The starting design is a 63-residue minibinder with a leading loop and two helices, set against a bacterial SgcJ/EcaC family oxidoreductase.

Target sequence: MSTLTKQVEGQLDRWFAALKTCDPAKVTDLYAEDAILLSTLKGDVKKGHGKIHAYFKGAFLPMHPIGKAVEEHTRVIGGTAVNSGLYSFKIDGKDGKRATVQARYTFVYQWLGNDWKIVEHHSSLNPEG

Starting design: LKNKGGEYEDMTEEELLELAMEYFRDAEEIGDEGESEWDLFIAMAILQVLRKKIRESRARQAQ

Here is the predicted structure of the unmutated complex.
């Protein structure tokens, strides 16, 4: 496993930690300025910090998500890093219950300046749970 | 991590289905903007619990 692969493997943990802050600016800062997010259950494509910030602020962070990786597969391909796998979240229901949701993900990262930034993020619900 | 997530697991199949339908209806009333994705996430989580209960019931019948 290369040094670059190890650096990228930590990026998902940074994303989970940012979610825990419930601060949409901290989550959005992990994404490149022109990043694309395809969220789990809405059909619109979210391009750029404005739409990504609005998504986390209005849709995802209100659920108080606590996430963890279930399975990760990281590859470095010509200066681009890809991590694909499964993550799960515990989220708040509106009835005072918490639910667990498992989803399939792909994160694509690029090294921009001195940090890895998310340039693409695709999330889909895992129907098997 | 709280045990409140386990409360869905305690519900009957009929109760889970009705609750998921309620969340779907709420999501439709909110529309494409705003917090409708929250309702959709919960509805899908409830349906996953329902599916699991059905599979477990079938496994018990196969014994």
């Amino acid at each position: 496993m290369s040094t670059l692969t190890k650096q990228v493997e930590g990026q998902l943990d940074r994303w989970f930690a940012a979610l825990k802050t419930c601060d949409p600016a901290k989550v959005t800062d992990l994404y490149a300025e022109d990043a694309i997010l395809l969220s789990t259950l809405k059909g619109d494509v979210k391009k750029g910090h404005g739409k990504i910030h609005a998504y986390f602020k209005g849709a995802f962070l209100p659920m108080h998500p606590i996430g963890k990786a279930v399975e990760e597969h990281t590859r470095v391909i010509g200066g681009t890093a890809v991590n694909s796998g499964l993550y799960s979240f515990k989220i708040d229901g509106k009835d005072g219950k918490r639910a667990t949701v498992q989803a399939r993900y792909t994160f694509v990262y690029q090294w921009l300046g001195n940090d890895w930034k998310i340039v693409e993020h695709h999330s889909s619900l895992n129907p098997e749970g | 991590l709280k045990n409140k997530g386990g409360e869905y697991e305690d519900m009957t199949e009929e109760e889970l289905l009705e609750l998921a339908m309620e969340y779907f209806r709420d999501a439709e009333e909110i529309g494409d903007e705003g917090e409708s994705e929250w309702d959709l996430f919960i509805a899908m989580a409830i349906l996953q619990v329902l599916r699991k209960k059905i599979r477990e019931s079938r496994a018990r019948q196969a014994q």

The structures and effects on binding described here all come from computation, with no measurement behind them.

The binder's second helix makes most of the contacts. Its F41 sits among target T40, L41, F60, M63, I91 and V101, and its W38 lies against target P62, M63, D92 and K94. Binder S36, E37 and D39 make polar contacts nearby, while Q48 and R51 hydrogen-bond to the backbone of the target's C-terminal loop. From the leading loop and first helix, binder Y8 and Y23 hydrogen-bond to target D95 and the K94 backbone, respectively.

W38→Q is predicted to improve binding greatly over the starting design. The smaller glutamine rests on target A59 and M63, giving up the tryptophan's contacts with P62, D92 and K94. Meanwhile, binder G6 and Y8 gain backbone hydrogen bonds to target R98. Removing the bulky ring may let the binder settle so that its leading loop can pair with that strand. This mutant becomes the parent sequence, the best so far and the basis for further edits.

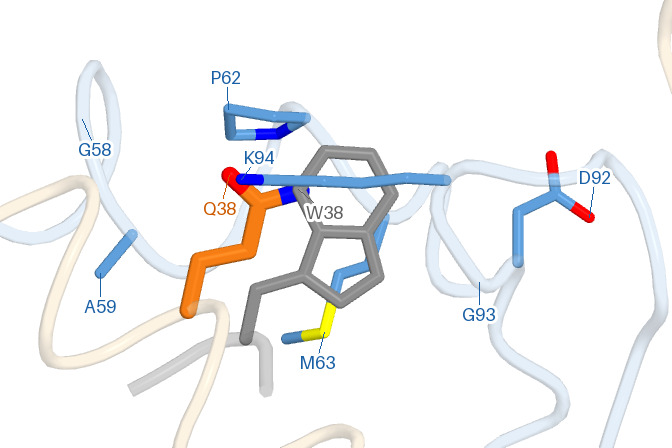
W38→Q near target A59, P62, M63 and K94, with the old side chain in gray, the new one in orange and target residues in blue. Here and below, any dashes link polar atoms that lie close in one sampled model; the text follows the consensus of the predictions, so the two can differ.

With L19→F and L40→V, predicted affinity is much lower. Binder position 19, on the first helix, only grazes target D95 with either side chain. On the second helix, the shorter V40 keeps target L41 but no longer reaches K42, which also loses its bonds to binder E33 and S36. Loosening around K42 may contribute, but the edits cannot be separated. Neither is kept.

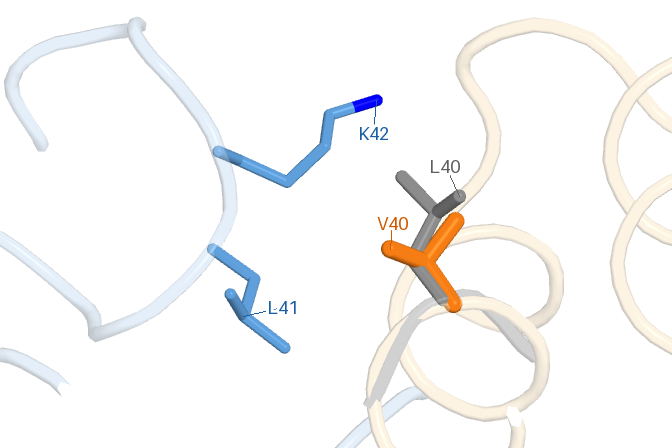
L40→V beside target L41 and K42.

L19→R together with V49→I is predicted to boost binding. The arginine forms a salt bridge with target D95, which leucine scarcely reached. Isoleucine adds a carbon at position 49 on the second helix and turns a glancing contact with target A99 into packing. Binder A45 also meets target V101, and binder E7 pairs with target K90. Either edit could be responsible, and both enter the parent sequence.

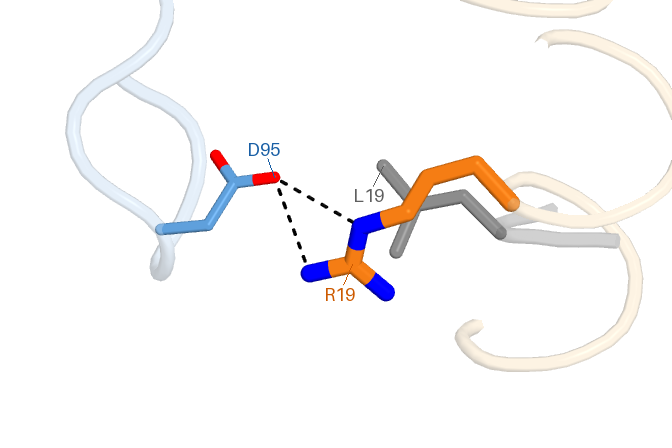
L19→R beside target D95.

E7→D leaves predicted affinity about the same. The shorter acid in the binder's leading loop loses the salt bridge to target K90 and only brushes R98, suggesting that this charge pair is worth little. The parent sequence keeps E7.

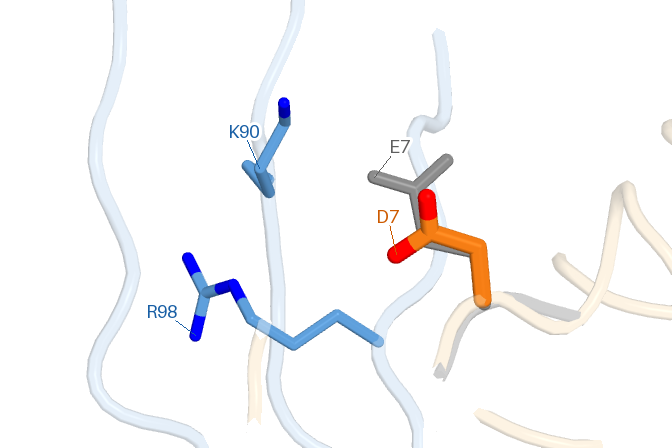
E7→D near target K90 and R98.

Predicted affinity is higher with I30→T and G34→A. Binder I30, in the loop between the helices, hardly touched target K94, and threonine has no lasting target contact. The new methyl of binder A34 lies against target G58, while binder Q48 gains packing on target L125. Alanine favors a helix more than glycine does and may suit the space over G58, though its effect is not isolated. Both edits are carried forward.

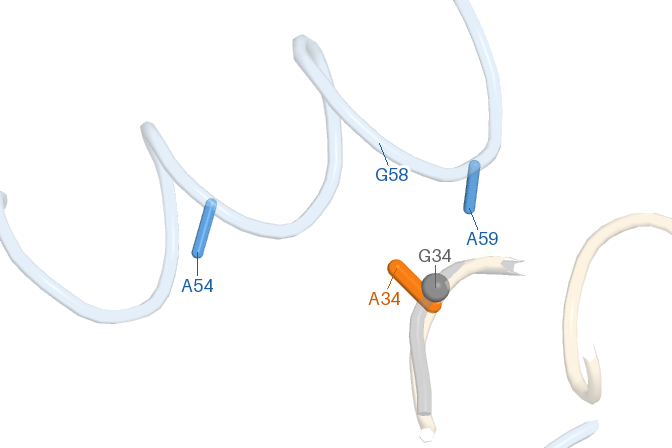
G34→A facing target A54, G58 and A59.

I49→M is predicted to impair binding. Methionine still contacts target A99, and the one loss is binder Q48's packing on target L125, so the contacts offer little explanation. Compact, branched isoleucine may fit this surface better than a long, flexible chain. I49 stays.

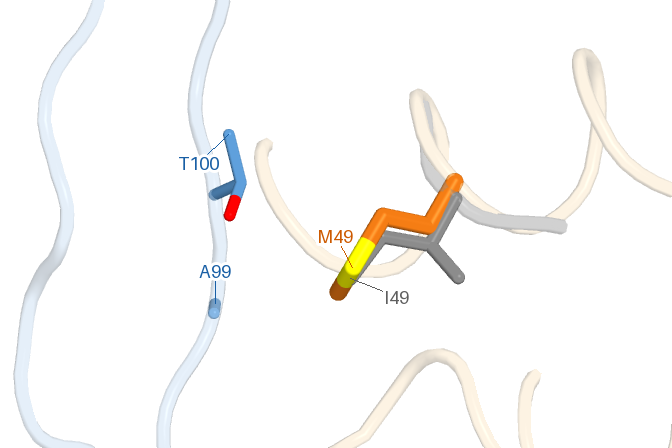
I49→M beside target A99 and T100.

Q38→M makes little difference to predicted binding. In the current parent sequence, glutamine lies against target A59, M63 and K94, and methionine meets the same residues. The site seems to accept a flexible side chain of this size, polar or not, more readily than tryptophan. Q38 is retained.

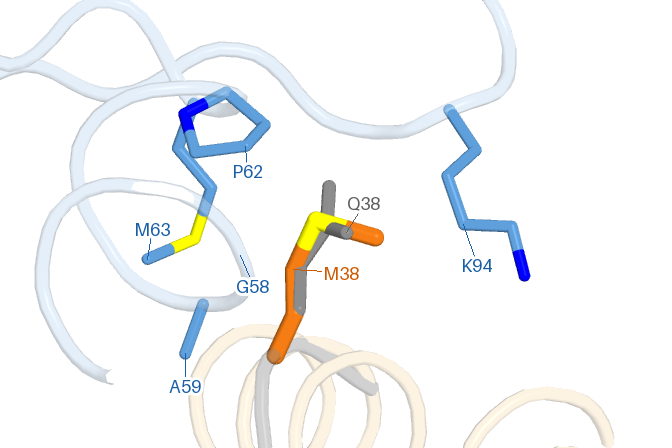
Q38→M among target A59, M63 and K94.

Predicted affinity holds roughly steady with R19→A. Alanine gives up both the packing and the salt bridge with target D95, so these appear dispensable. That points to V49→I as the likelier source of the earlier joint gain. The parent sequence still carries R19.

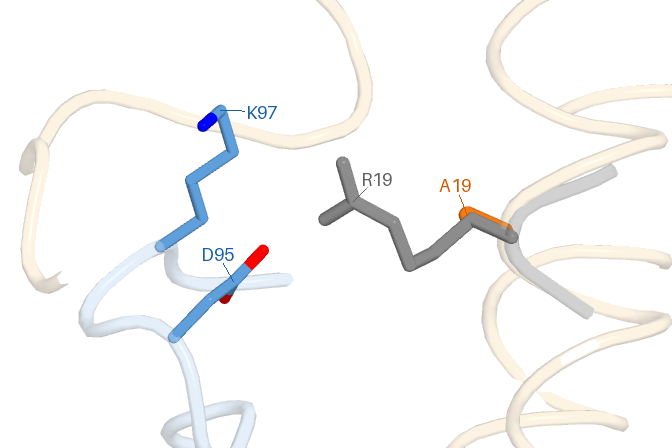
R19→A near target D95 and K97.

D39→Q with A45→M is predicted to diminish binding. Neutral Q39 touches target K94 but cannot keep the salt bridge. M45 extends alanine's contact with target V101 to I91 and A99, yet binder I49 loses A99 and binder Q48 loses its hydrogen bond to the target Q102 backbone. Crowding by methionine, the missing charge or both could be the cause. The pair is dropped.

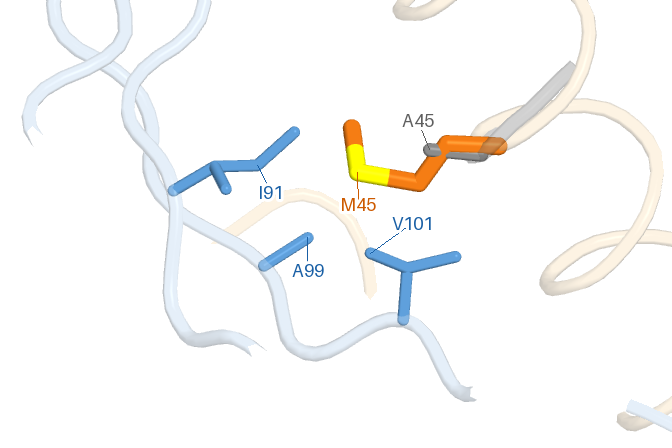
A45→M against target I91, A99 and V101.

E33→P and E35→D, near the start of the second helix, have no clear effect on predicted binding. Proline removes a salt bridge to target K42, and binder S36 loses its hydrogen bond there too. Aspartate makes a salt bridge with target K94, which glutamate only grazed. These changes may cancel, or each may count for little. The parent sequence is unchanged.

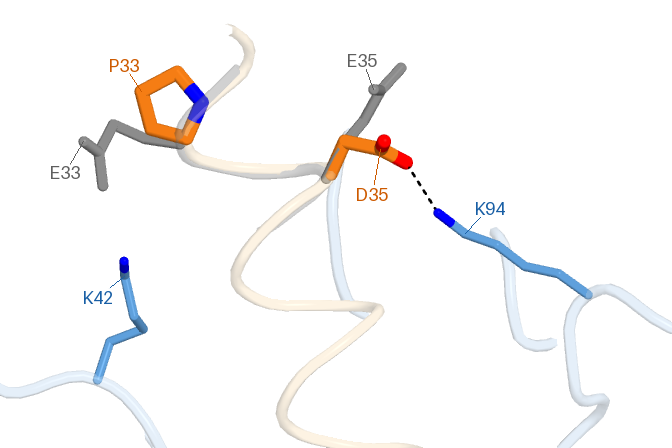
E33→P and E35→D near target K42 and K94.

For G5→T with R55→S, predicted affinity is much as before. In the leading loop, threonine loses glycine's backbone hydrogen bond to target K97. At the far end of the second helix, serine loses arginine's hydrogen bond to the target E128 backbone. Both contacts seem peripheral, although a restored salt bridge between binder E7 and target K90 may compensate a little. Neither edit is adopted.

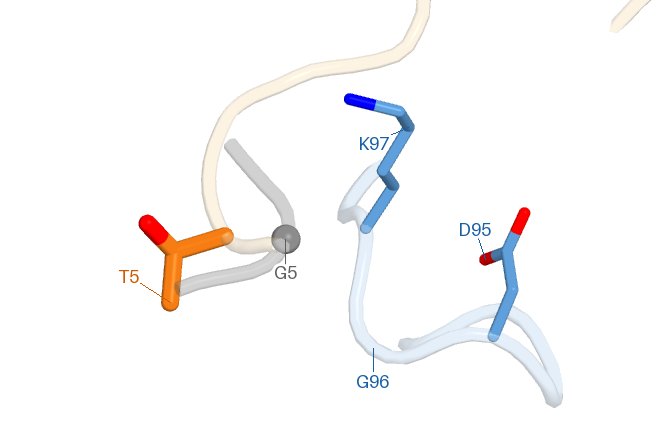
G5→T near target D95, G96 and K97.

E7→D combined with A45→D is predicted to impair binding severely. Binder E7 was only loosely near target K90, K97 and R98, and D7 has no stable contact. D45 loses alanine's packing on target V101, the binder shifts, and its G5 and G6 lose their backbone bonds to target K97 and R98. Since E7→D alone was neutral in an earlier parent sequence, the likely cause is placing a charge against a hydrophobic patch. The mutant is set aside.

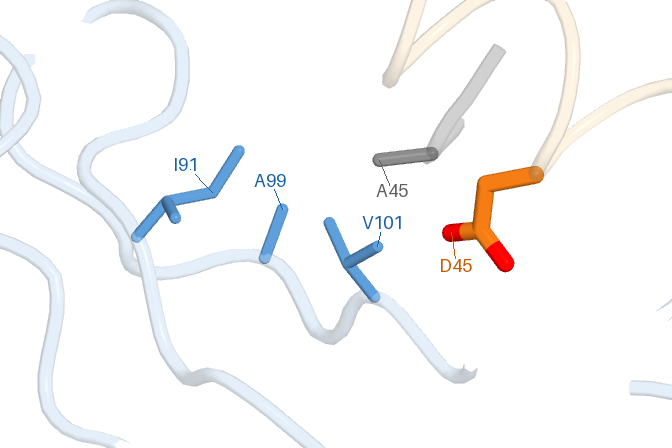
A45→D facing target I91, A99 and V101.

Predicted affinity is far lower with G5→T and Y23→F. Threonine again loses the backbone bond to target K97. Phenylalanine lacks the hydroxyl that linked the binder's first helix to the target K94 backbone, and its ring contacts D95 instead. G5→T was tolerated alongside R55→S, so the missing hydroxyl is the stronger suspect. G5 and Y23 remain.

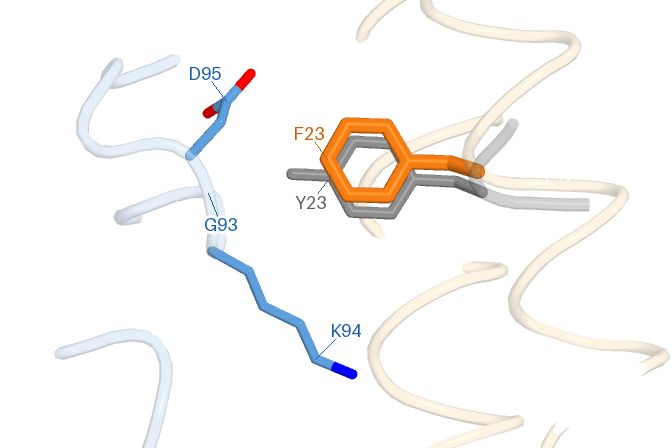
Y23→F beside target G93, K94 and D95.

Y8→W is predicted to diminish binding sharply. Tryptophan still lies against target G93, K97, R98 and A99, but loses the contact and hydrogen bond with D95, as well as the backbone pairing with R98. A large aromatic ring is evidently not enough, and tyrosine's shape and hydroxyl probably hold the leading loop in place. The edit is not kept.

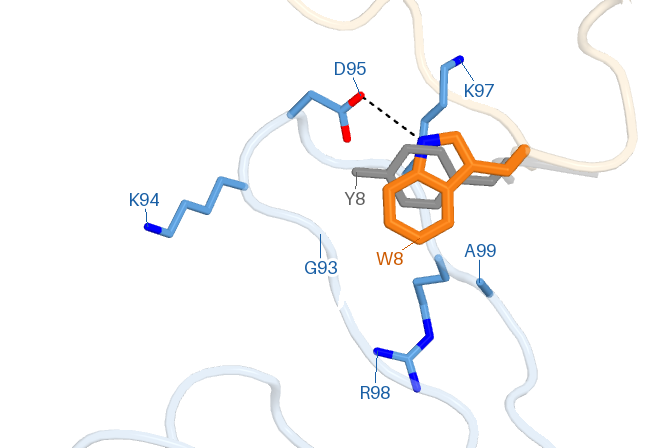
Y8→W among target G93, D95, K97, R98 and A99.

G5→N barely moves predicted affinity. Asparagine, which tolerates many of glycine's backbone conformations, preserves the hydrogen bond to target K97. Binder Q48 loses its packing on target L125 at no apparent cost, so that loss is unlikely to explain the I49→M result. The parent sequence keeps G5.

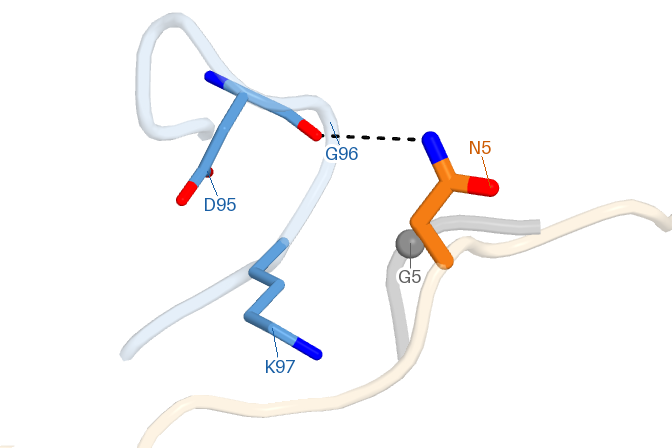
G5→N near target D95, G96 and K97.

With D39→E and R55→K, predicted binding is essentially level. The longer E39 retains the salt bridge to target K94 and adds packing there, while K55, like serine earlier, loses the bond to the target E128 backbone. Binder S36 and L40 also let go of target K42, which weakens that residue as an explanation for the drop with L19→F and L40→V. Neither edit is taken up.

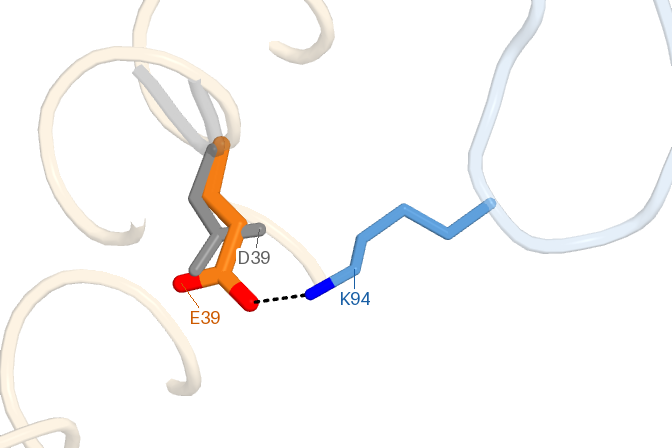
D39→E beside target K94.

M11→D with I49→P is predicted to impair binding heavily. In the leading loop, aspartate trades methionine's packing on target K97 for a salt bridge, and binder G5 loses its bond to that residue. Proline loses the contact with target A99 and, lacking a backbone NH, probably distorts the second helix. That is a plausible cause, though D11 may share in the loss. Both edits are discarded.

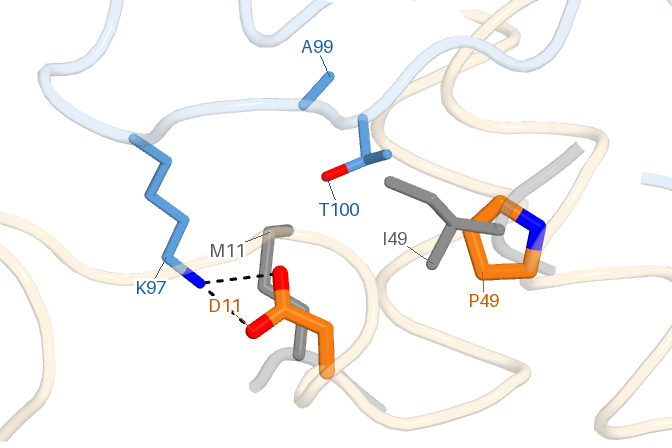
M11→D and I49→P near target K97, A99 and T100.

Y8→E makes predicted affinity much lower. The mutant cannot be placed on the target with confidence, so its contacts are unknown. Glutamate removes the ring that lay across target G93, K97, R98 and A99, and would put a negative charge where tyrosine bonded to target D95. As with tryptophan, the result suggests a specific need for tyrosine, and Y8 stays.

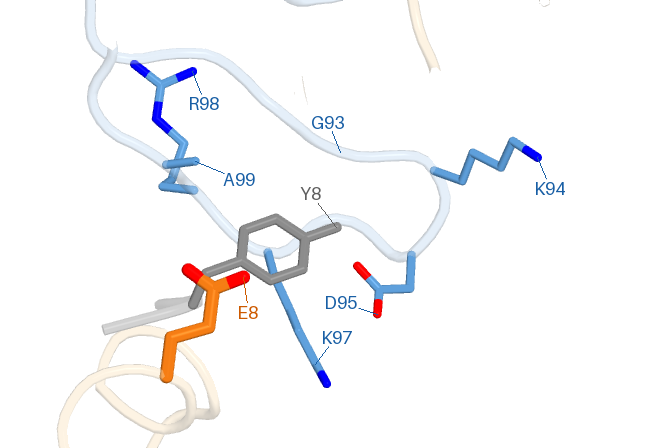
Y8→E with target G93, D95, K97, R98 and A99.

The best design overall carries L19→R, I30→T, G34→A, W38→Q and V49→I. Its interface is modelled with confidence, and its predicted affinity is far higher than that of the starting design.

Final design: LKNKGGEYEDMTEEELLERAMEYFRDAEETGDEAESEQDLFIAMAILQILRKKIRESRARQAQ

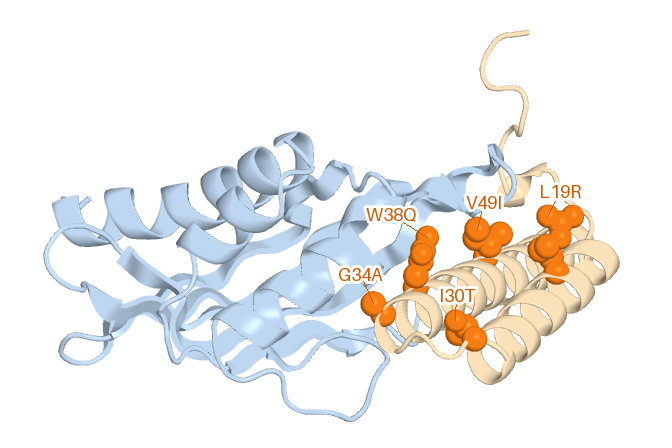
The final complex, with the target in pale blue, the binder in pale orange and side chains that differ from the start as orange spheres.

Against this target, the predictions favor a helix laid over the hydrophobic surface around target L41, M63, I91 and V101. Binder F41 fills its center, and binder Q48 and R51 bond to the backbone of the target's C-terminal loop, though none of these positions was varied. Along that helix, the favored designs have glutamine or methionine at 38 and isoleucine at 49 against target A99. With less certainty, they favor alanine at 34 and 45, leucine at 40, and an acid at 39 facing target K94.

The target's G93–A99 stretch provides a second anchor. Here the predictions favor tyrosine at binder position 8, bonding to target D95 and pairing with the R98 backbone, and probably tyrosine at 23 for its hydroxyl. Binder positions 5, 7 and 55 are more forgiving, and the salt bridge from 19 appears optional. The predictions disfavor tryptophan at 38, tryptophan or glutamate at 8, and methionine at 49. Paired edits also argue against bulk or negative charge at 45, proline at 49 and phenylalanine at 23.